Engineer: The binder covers a stretch of exposed strands, and the short helix beside them, on anaphase-promoting complex subunit 10 from Taphrinomycotina.

The target sequence is MDLEMPDMPNTETNNEINAEFEPDSDIENKNDKREIGNLATWTVSSSKPGFGVEQLRNDSIDTFWQSDGPQPHYINIHFIKKVSIKLLSFYTQYRQDESYTPSKISVRAGTGFHDLQEVIALDLNEPSGWVHVTLGDCGKDGLLRTHLLQLCVQANHQNGKDTHIRLVKVFAPRIYAADEIDILPYTSIAFSKHLKVR

The starting binder, an 88-residue minibinder, is GRVTFKDGYYQLWARLRDRDDDDDDARIRVYVRDKNGKKRLRAEVYVPIGRSVTVVFTFYLDDGEKLFVQVRVRDKDLKDVRFRVREV

Computed backbone of the complex, before any changes:
């Protein structure tokens, strides 16, 4: 059941709001984006043996990367060529991970570590499952262009020292010709299923 | 409030679109108010100057809790702000 919330004006107010709008097509439209994480080199700031960077990409919500080092903790996603990024998605589960659950995350982008700039910051209290964030840039085609994308875990719930993240996905715009879709009908069905974000 | 929630998991969608590139940074804050009227911060999203964002996340609500969303912008220029909540 969807709940309606009114639009809020561009002012600082503490009003109670119930608003509803149509789902954002940038997030729910699986045919307009492709997951590009396999084009990147993935590294983490630290990991417990057996709970390393590979856990971020194995498509399982039952496993996790666990940091094993000083705060803050980092996931680095480095592309050899500049890419256009539409959406970042990551999976956390407070019910299972408790003090290992990130509470403060800074998402940063740049050409390398020396020029990273924060593109969004999130404070989340007791999140459950997928977090989706568009990474658009205004004034152009609305896409973030970068070589390096970093998730920086600045704090965990309950002042936890180390962190868990269970999956991370990065999406670029999907570009394809309509004729190519019809050439491989069996493959086309499989491609649609592989593009889901949830 | 207009609507009270039964206990369960809810997905919030929050969108801020910056309509020009000289607007100040913004914060989207999501609060939960319990049936006794006490407010708790559920999420805060910092949006740097010149950026547009949509954030989606899921969280738990107790029986009778209410949601409200605050957008804070330094210069008080109008922003295009939209929200959606659904039970999952």
């Amino acid at each position: 059941m969807d709940l309606e919330m009114p639009d809020m004006p561009n002012t600082e107010t503490n009003n109670e709001i119930n608003a509803e709008f149509e789902p954002d097509s940038d997030i729910e439209n699986k045919n307009d984006k492709r997951e590009i994480g396999n084009l990147a080199t993935w590294t983490v700031s630290s990991s417990k043996p057996g709970f390393g960077v590979e856990q971020l990409r194995n498509d399982s919500i039952d496993t996790f990367w666990q940091s094993d080092g000083p705060q803050p903790h980092y996931i680095n996603i480095h592309f050899i060529k500049k890419v256009s990024i539409k959406l970042l998605s990551f999976y956390t589960q407070y019910r299972q991970d408790e003090s290992y659950t990130p509470s403060k995350i800074s998402v940063r982008a740049g050409t390398g570590f020396h020029d990273l700039q924060e593109v969004i910051a999130l404070d989340l209290n007791e999140p459950s499952g997928w977090v989706h964030v568009t990474l658009g840039d205004c004034g152009k085609d609305g896409l973030l262009r970068t070589h390096l994308l970093q998730l920086c875990v600045q704090a965990n719930h309950q002042n936890g020292k180390d962190t868990h993240i269970r999956l991370v996905k990065v999406f670029a715009p999907r570009i394809y010709a309509a004729d190519e879709i019809d050439i491989l009908p069996y493959t086309s069905i499989a491609f649609s299923k592989h593009l889901k974000v949830r | 409030g207009r609507v009270t929630f039964k206990d369960g998991y809810y997905q919030l969608w929050a969108r801020l679109r910056d309509r020009d590139d000289d607007d100040d940074d913004a914060r989207i804050r999501v609060y939960v108010r319990d049936k006794n009227g006490k407010k708790r911060l559920r999420a805060e999203v910092y949006v740097p100057i010149g950026r547009s964002v949509t954030v989606v996340f899921t969280f738990y609500l107790d029986d009778g809790e209410k949601l409200f969303v605050q957008v804070r912008v330094r210069d008080k220029d109008l922003k295009d702000v939209r929200f959606r909540v659904r039970e999952v």

How do they meet?

Analyst: Binder strands 3 and 4 pair through their backbones with target segments A121 to N125 and S128 to T134, while strands 1 and 6 face the acidic region around target D24 and E28. All structures and binding outcomes here are predicted by computation, not measured.

Engineer: What happens with E44V/R72K/R84Y in the binder?

Analyst: It ranks far lower, with no reliable placement on the target. Binder E44 sat near the like-charged target D123, R72 touched target E12, and R84 formed a salt bridge with target E28. Tyrosine cannot keep that bridge, which may contribute.

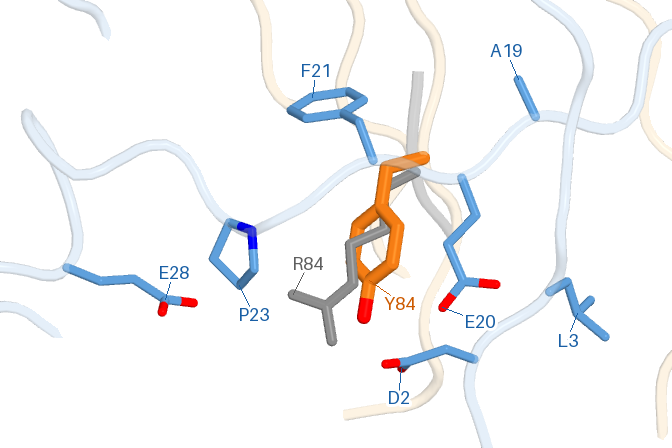
R84Y overlaid on the starting pose near target F21, P23 and E28, with the old side chain gray, the new orange and target residues blue. In every panel, a dashed line is a polar contact in that particular model; the text counts only contacts that most of the models share.

Engineer: And W13L/R15L/V45Y/F59I?

Analyst: This scores far below the start, and its position is uncertain. It shrinks binder W13, which lay against target P23, D24, I27 and E28, removes R15's salt bridge to target D24, and may crowd target I120 and L122 with tyrosine.

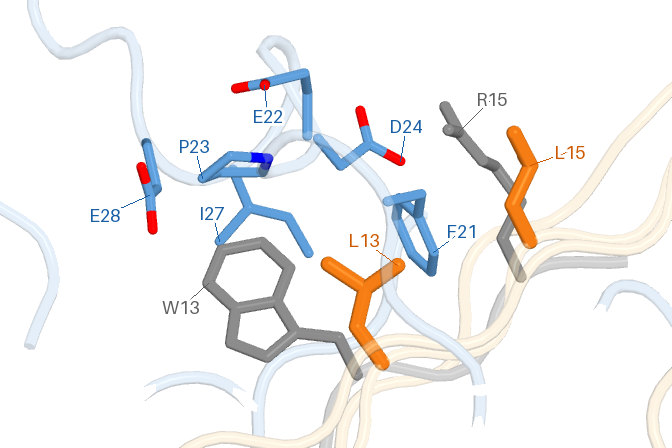
W13L and R15L overlaid on the starting pose near target P23, D24 and I27.

Engineer: How about R15P/A43E/G50I/V56N?

Analyst: Predicted affinity decreases sharply, and no clear complex emerges. Proline suits strand 1 poorly, and asparagine puts a polar group where binder V56 met target I27 and H132. Either could matter.

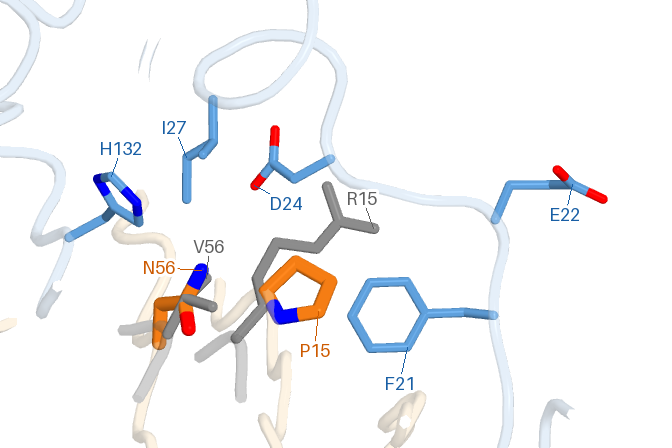
V56N and R15P overlaid on the starting pose near target D24, I27 and H132.

Engineer: What does W13F/E44P/V69K/R82Y do?

Analyst: It is predicted to be strongly deleterious, leaving the docking unresolved. One suspect is proline, which lacks the amide hydrogen for strand pairing where binder E44 bonded to target D123's backbone.

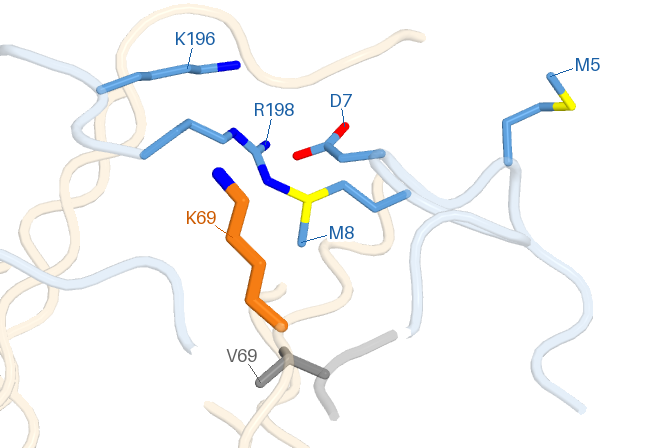
V69K with target M5, D7 and M8.

Engineer: And R2L/R15S/E44A/F57Q?

Analyst: The variant ranks much lower and has no dependable pose. Binder F57 covered target L124 and V131, a hydrophobic patch that glutamine probably serves poorly. R15's salt bridge also goes.

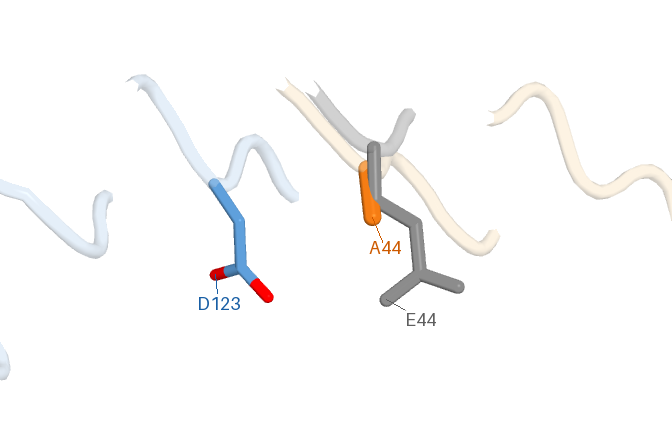
E44A overlaid on the starting pose beside target D123.

Engineer: What about W13Y/E44Q/T54I/F83L?

Analyst: The prediction is neutral, so the start remains the working design. Binder Q44 replaces a like-charge pairing with a hydrogen bond to target D123. As the pose shifts, I54 meets target D26 but gives up threonine's bond to D24, Y13 keeps only target P23, and R84 loses its salt bridge. Gains and losses may cancel.

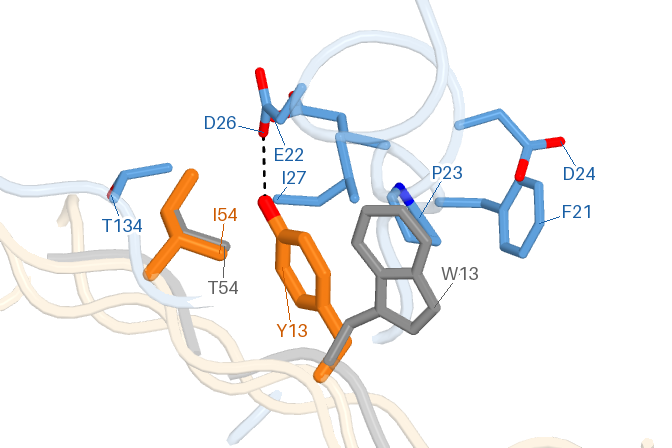
T54I and W13Y near target P23, D26 and T134.

Engineer: How does P48A/V71E/R84F/R86E fare?

Analyst: It scores below the working design. Binder A48 gains a backbone bond to target V119, but both arginine salt bridges to target E28 disappear, and E86 makes no lasting contact. Losing positive charge beside an acidic helix plausibly outweighs the gain.

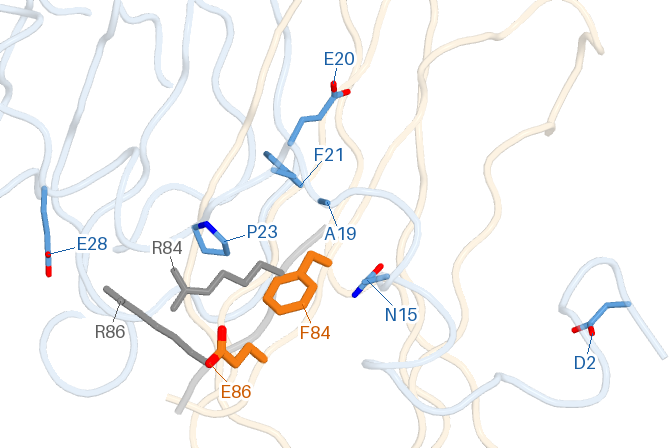
R84F and R86E near target F21, P23 and E28.

Engineer: And R42I/R51H/K66P/R86I?

Analyst: Predicted affinity decreases greatly, with no trustworthy arrangement. Binder R42, R51 and R86 formed salt bridges with target E126, D137 and E28, respectively. Replacing all three probably erodes the charge match.

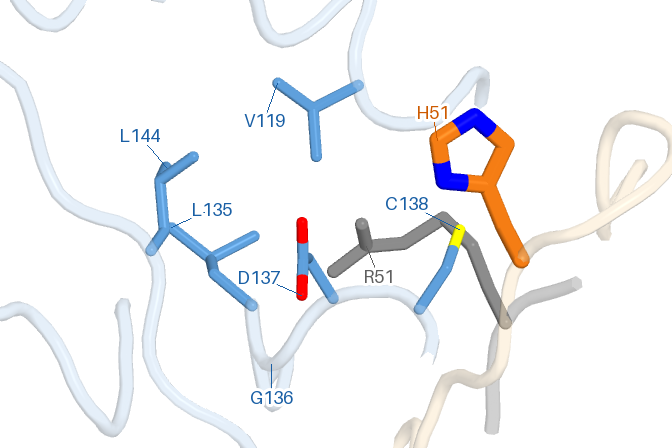
R51H near target V119, G136 and D137.

Engineer: What comes of Q11Y/D77S/V85I?

Analyst: It ranks far lower, and its placement is unreliable. None of these binder positions touched the target consistently, so the contacts offer no explanation.

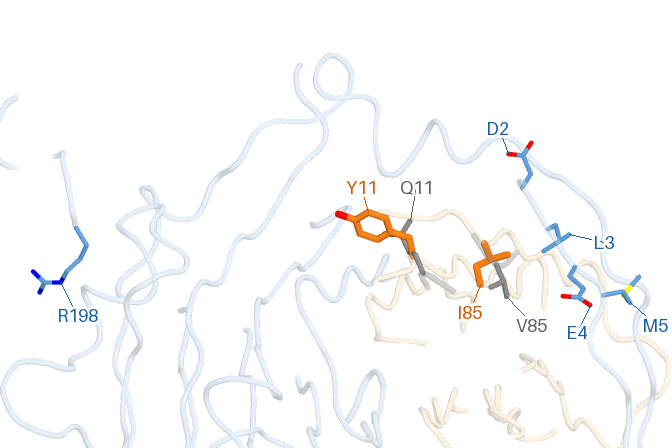
V85I and Q11Y with target L3, E4 and M5.

Engineer: And T54I alone?

Analyst: Here it is predicted to be strongly deleterious, with no settled complex. Isoleucine removes the hydroxyl that bonded to target D24. Since the neutral variant also carried it, the cost seems to depend on the surrounding substitutions.

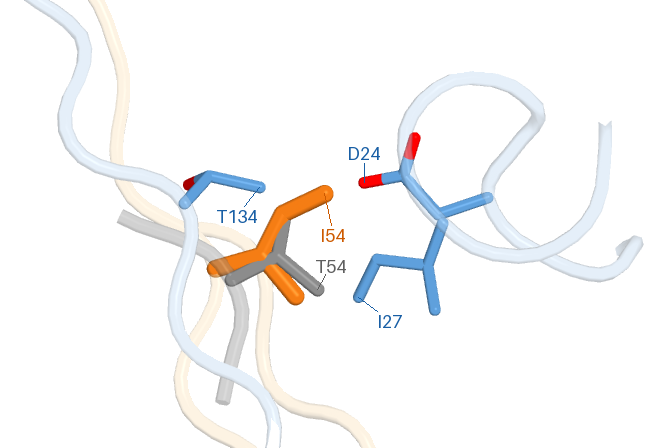
T54I overlaid on the starting pose near target D24, I27 and T134.

Engineer: What about D18N/Y46V/K79V?

Analyst: This ranks higher and becomes the working design. Binder V46 keeps tyrosine's backbone pairing and contact with target A121, N18 grazes target C138, and V79 stays clear. Valine favors strands, which may help. However, the pose shifts and binder R51 and R84 lose their salt bridges, so the contacts do not readily explain the gain.

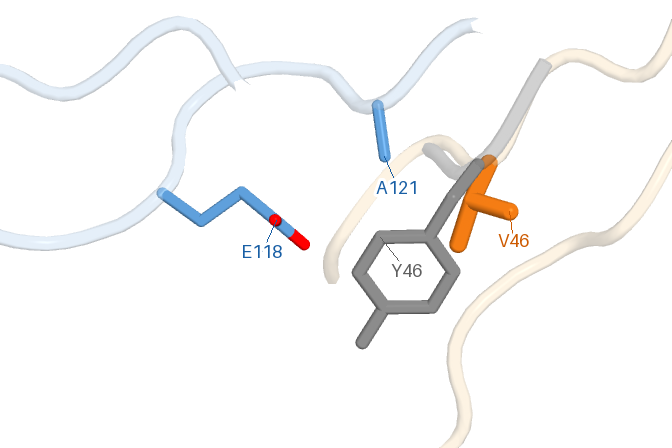
Y46V beside target E118 and A121.

Engineer: And W13Y on that design?

Analyst: Predicted affinity increases, and the substitution is kept. Binder W13 had come to only brush target D24 and I27. With another shift in pose, tyrosine rests against D24 and hydrogen-bonds to it, suggesting that its hydroxyl suits this acidic surface.

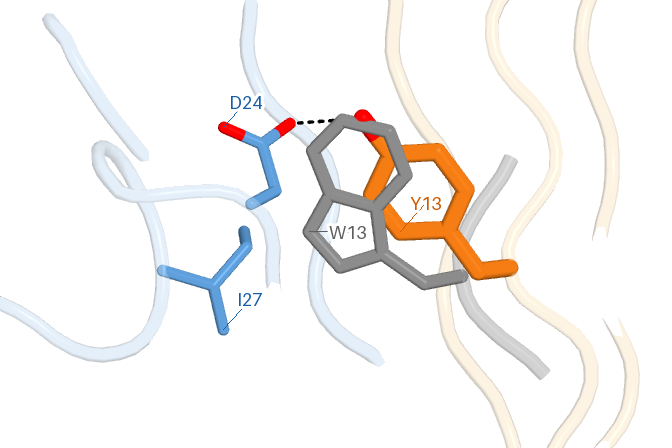
W13Y beside target D24 and I27.

Engineer: What does G50I do alone?

Analyst: It scores far below the working design, with no credible docking. Binder G50 now forms a backbone bond with target C138. A branched side chain may not fit there, or may resist a backbone shape that glycine allows. That could also have hurt the earlier variant containing it.

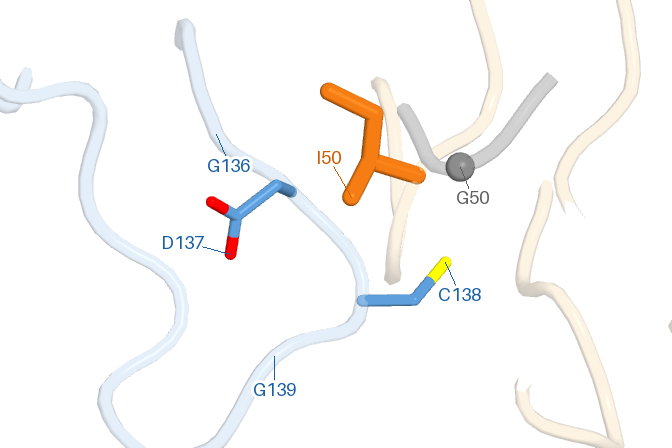
G50I overlaid on the working design's pose near target G136, D137 and C138.

Engineer: How about V3N/E44I/V45G/R86I?

Analyst: That ranks lower. Binder I44 keeps the pairing with target D123, but G45 gives up valine's hydrophobic contact with target I120 and L122, and I86 loses arginine's contact with target F21. Glycine also tends to destabilize strands, making it a likely contributor.

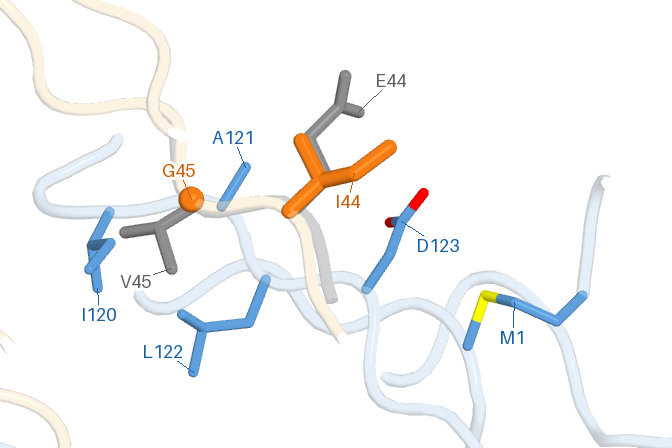
E44I and V45G near target I120, L122 and D123.

Engineer: And S52R/V56H/F83R?

Analyst: A large decrease in affinity is predicted, and the pose is undetermined. Binder S52 paired with target G136's backbone, and V56 nestled against target I27 and H132. Histidine, like asparagine earlier, may be too polar at 56, though neither appears alone.

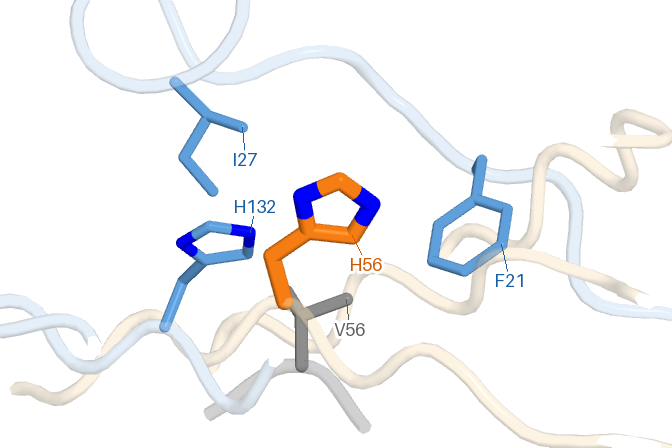
V56H near target F21, I27 and H132.

Engineer: What about R17A/L41M/Q70D/V71A?

Analyst: It scores much lower, without a convincing placement. Binder R17 touched target C138, L41 bonded through its backbone to target N125, and Q70 and V71 only skimmed target E4 and M5. These contacts single out no cause.

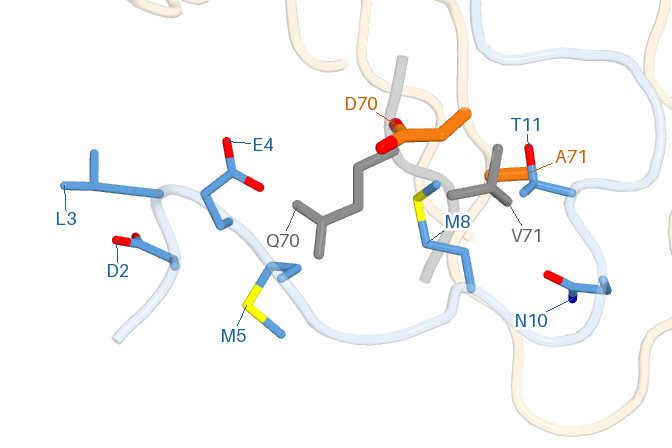
Q70D and V71A near target E4 and M5.

Engineer: And E44K/S52A/T54I/V69P?

Analyst: The combination is predicted to be beneficial and is carried forward. Binder K44, A52 and I54 keep their backbone pairing and add contacts with target D123, D137 and D26, respectively, while P69 meets target N15. Lysine plausibly suits D123 better than glutamate does, although no salt bridge is modeled. Isoleucine is accommodated despite losing threonine's side-chain hydrogen bonds. No substitution can take the credit alone.

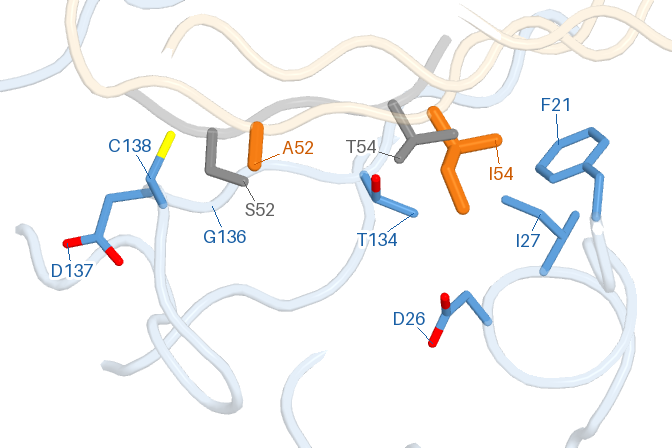
T54I and S52A near target D26, T134 and D137.

Engineer: Which design is best overall?

Analyst: This one, which ranks far higher than the start and has a confidently modeled interface. It carries W13Y/D18N/E44K/Y46V/S52A/T54I/V69P/K79V.

Its sequence is GRVTFKDGYYQLYARLRNRDDDDDDARIRVYVRDKNGKKRLRAKVVVPIGRAVIVVFTFYLDDGEKLFPQVRVRDKDLVDVRFRVREV

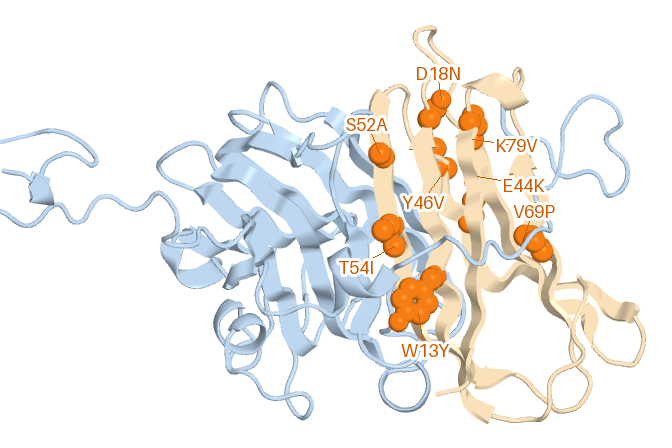
The final complex, with the target pale blue, the binder pale orange and side chains that differ from the start as orange spheres.

Engineer: So what does this target want from a binder?

Analyst: The predictions favor two well-paired strands. Binder positions 42, 44 and 46 bond to the backbones of target N125, D123 and A121, while 50, 52, 54, 56 and 58 pair with target C138, G136, T134, H132 and S128. Hydrophobic side chains fill in: binder V45, V53 and V55 over target I120 and L122, V56 against target I27 and H132, and F57 on target L124 and V131.

Around that core, they favor hydrogen-bonding or positive groups facing the target's acidic residues. Binder Y13, the only isolated gain, ends up bonded to target E28 and touching F21. Binder R86 forms a salt bridge with the same E28, and K44 lies against target D123.

They disfavor replacing binder G50 with isoleucine, and support T54I only alongside other changes. On weaker evidence from combined substitutions, avoid proline at 44, glycine or tyrosine at 45, polar side chains at 56 and 57, and stripping away the arginines that face the target's acidic surface.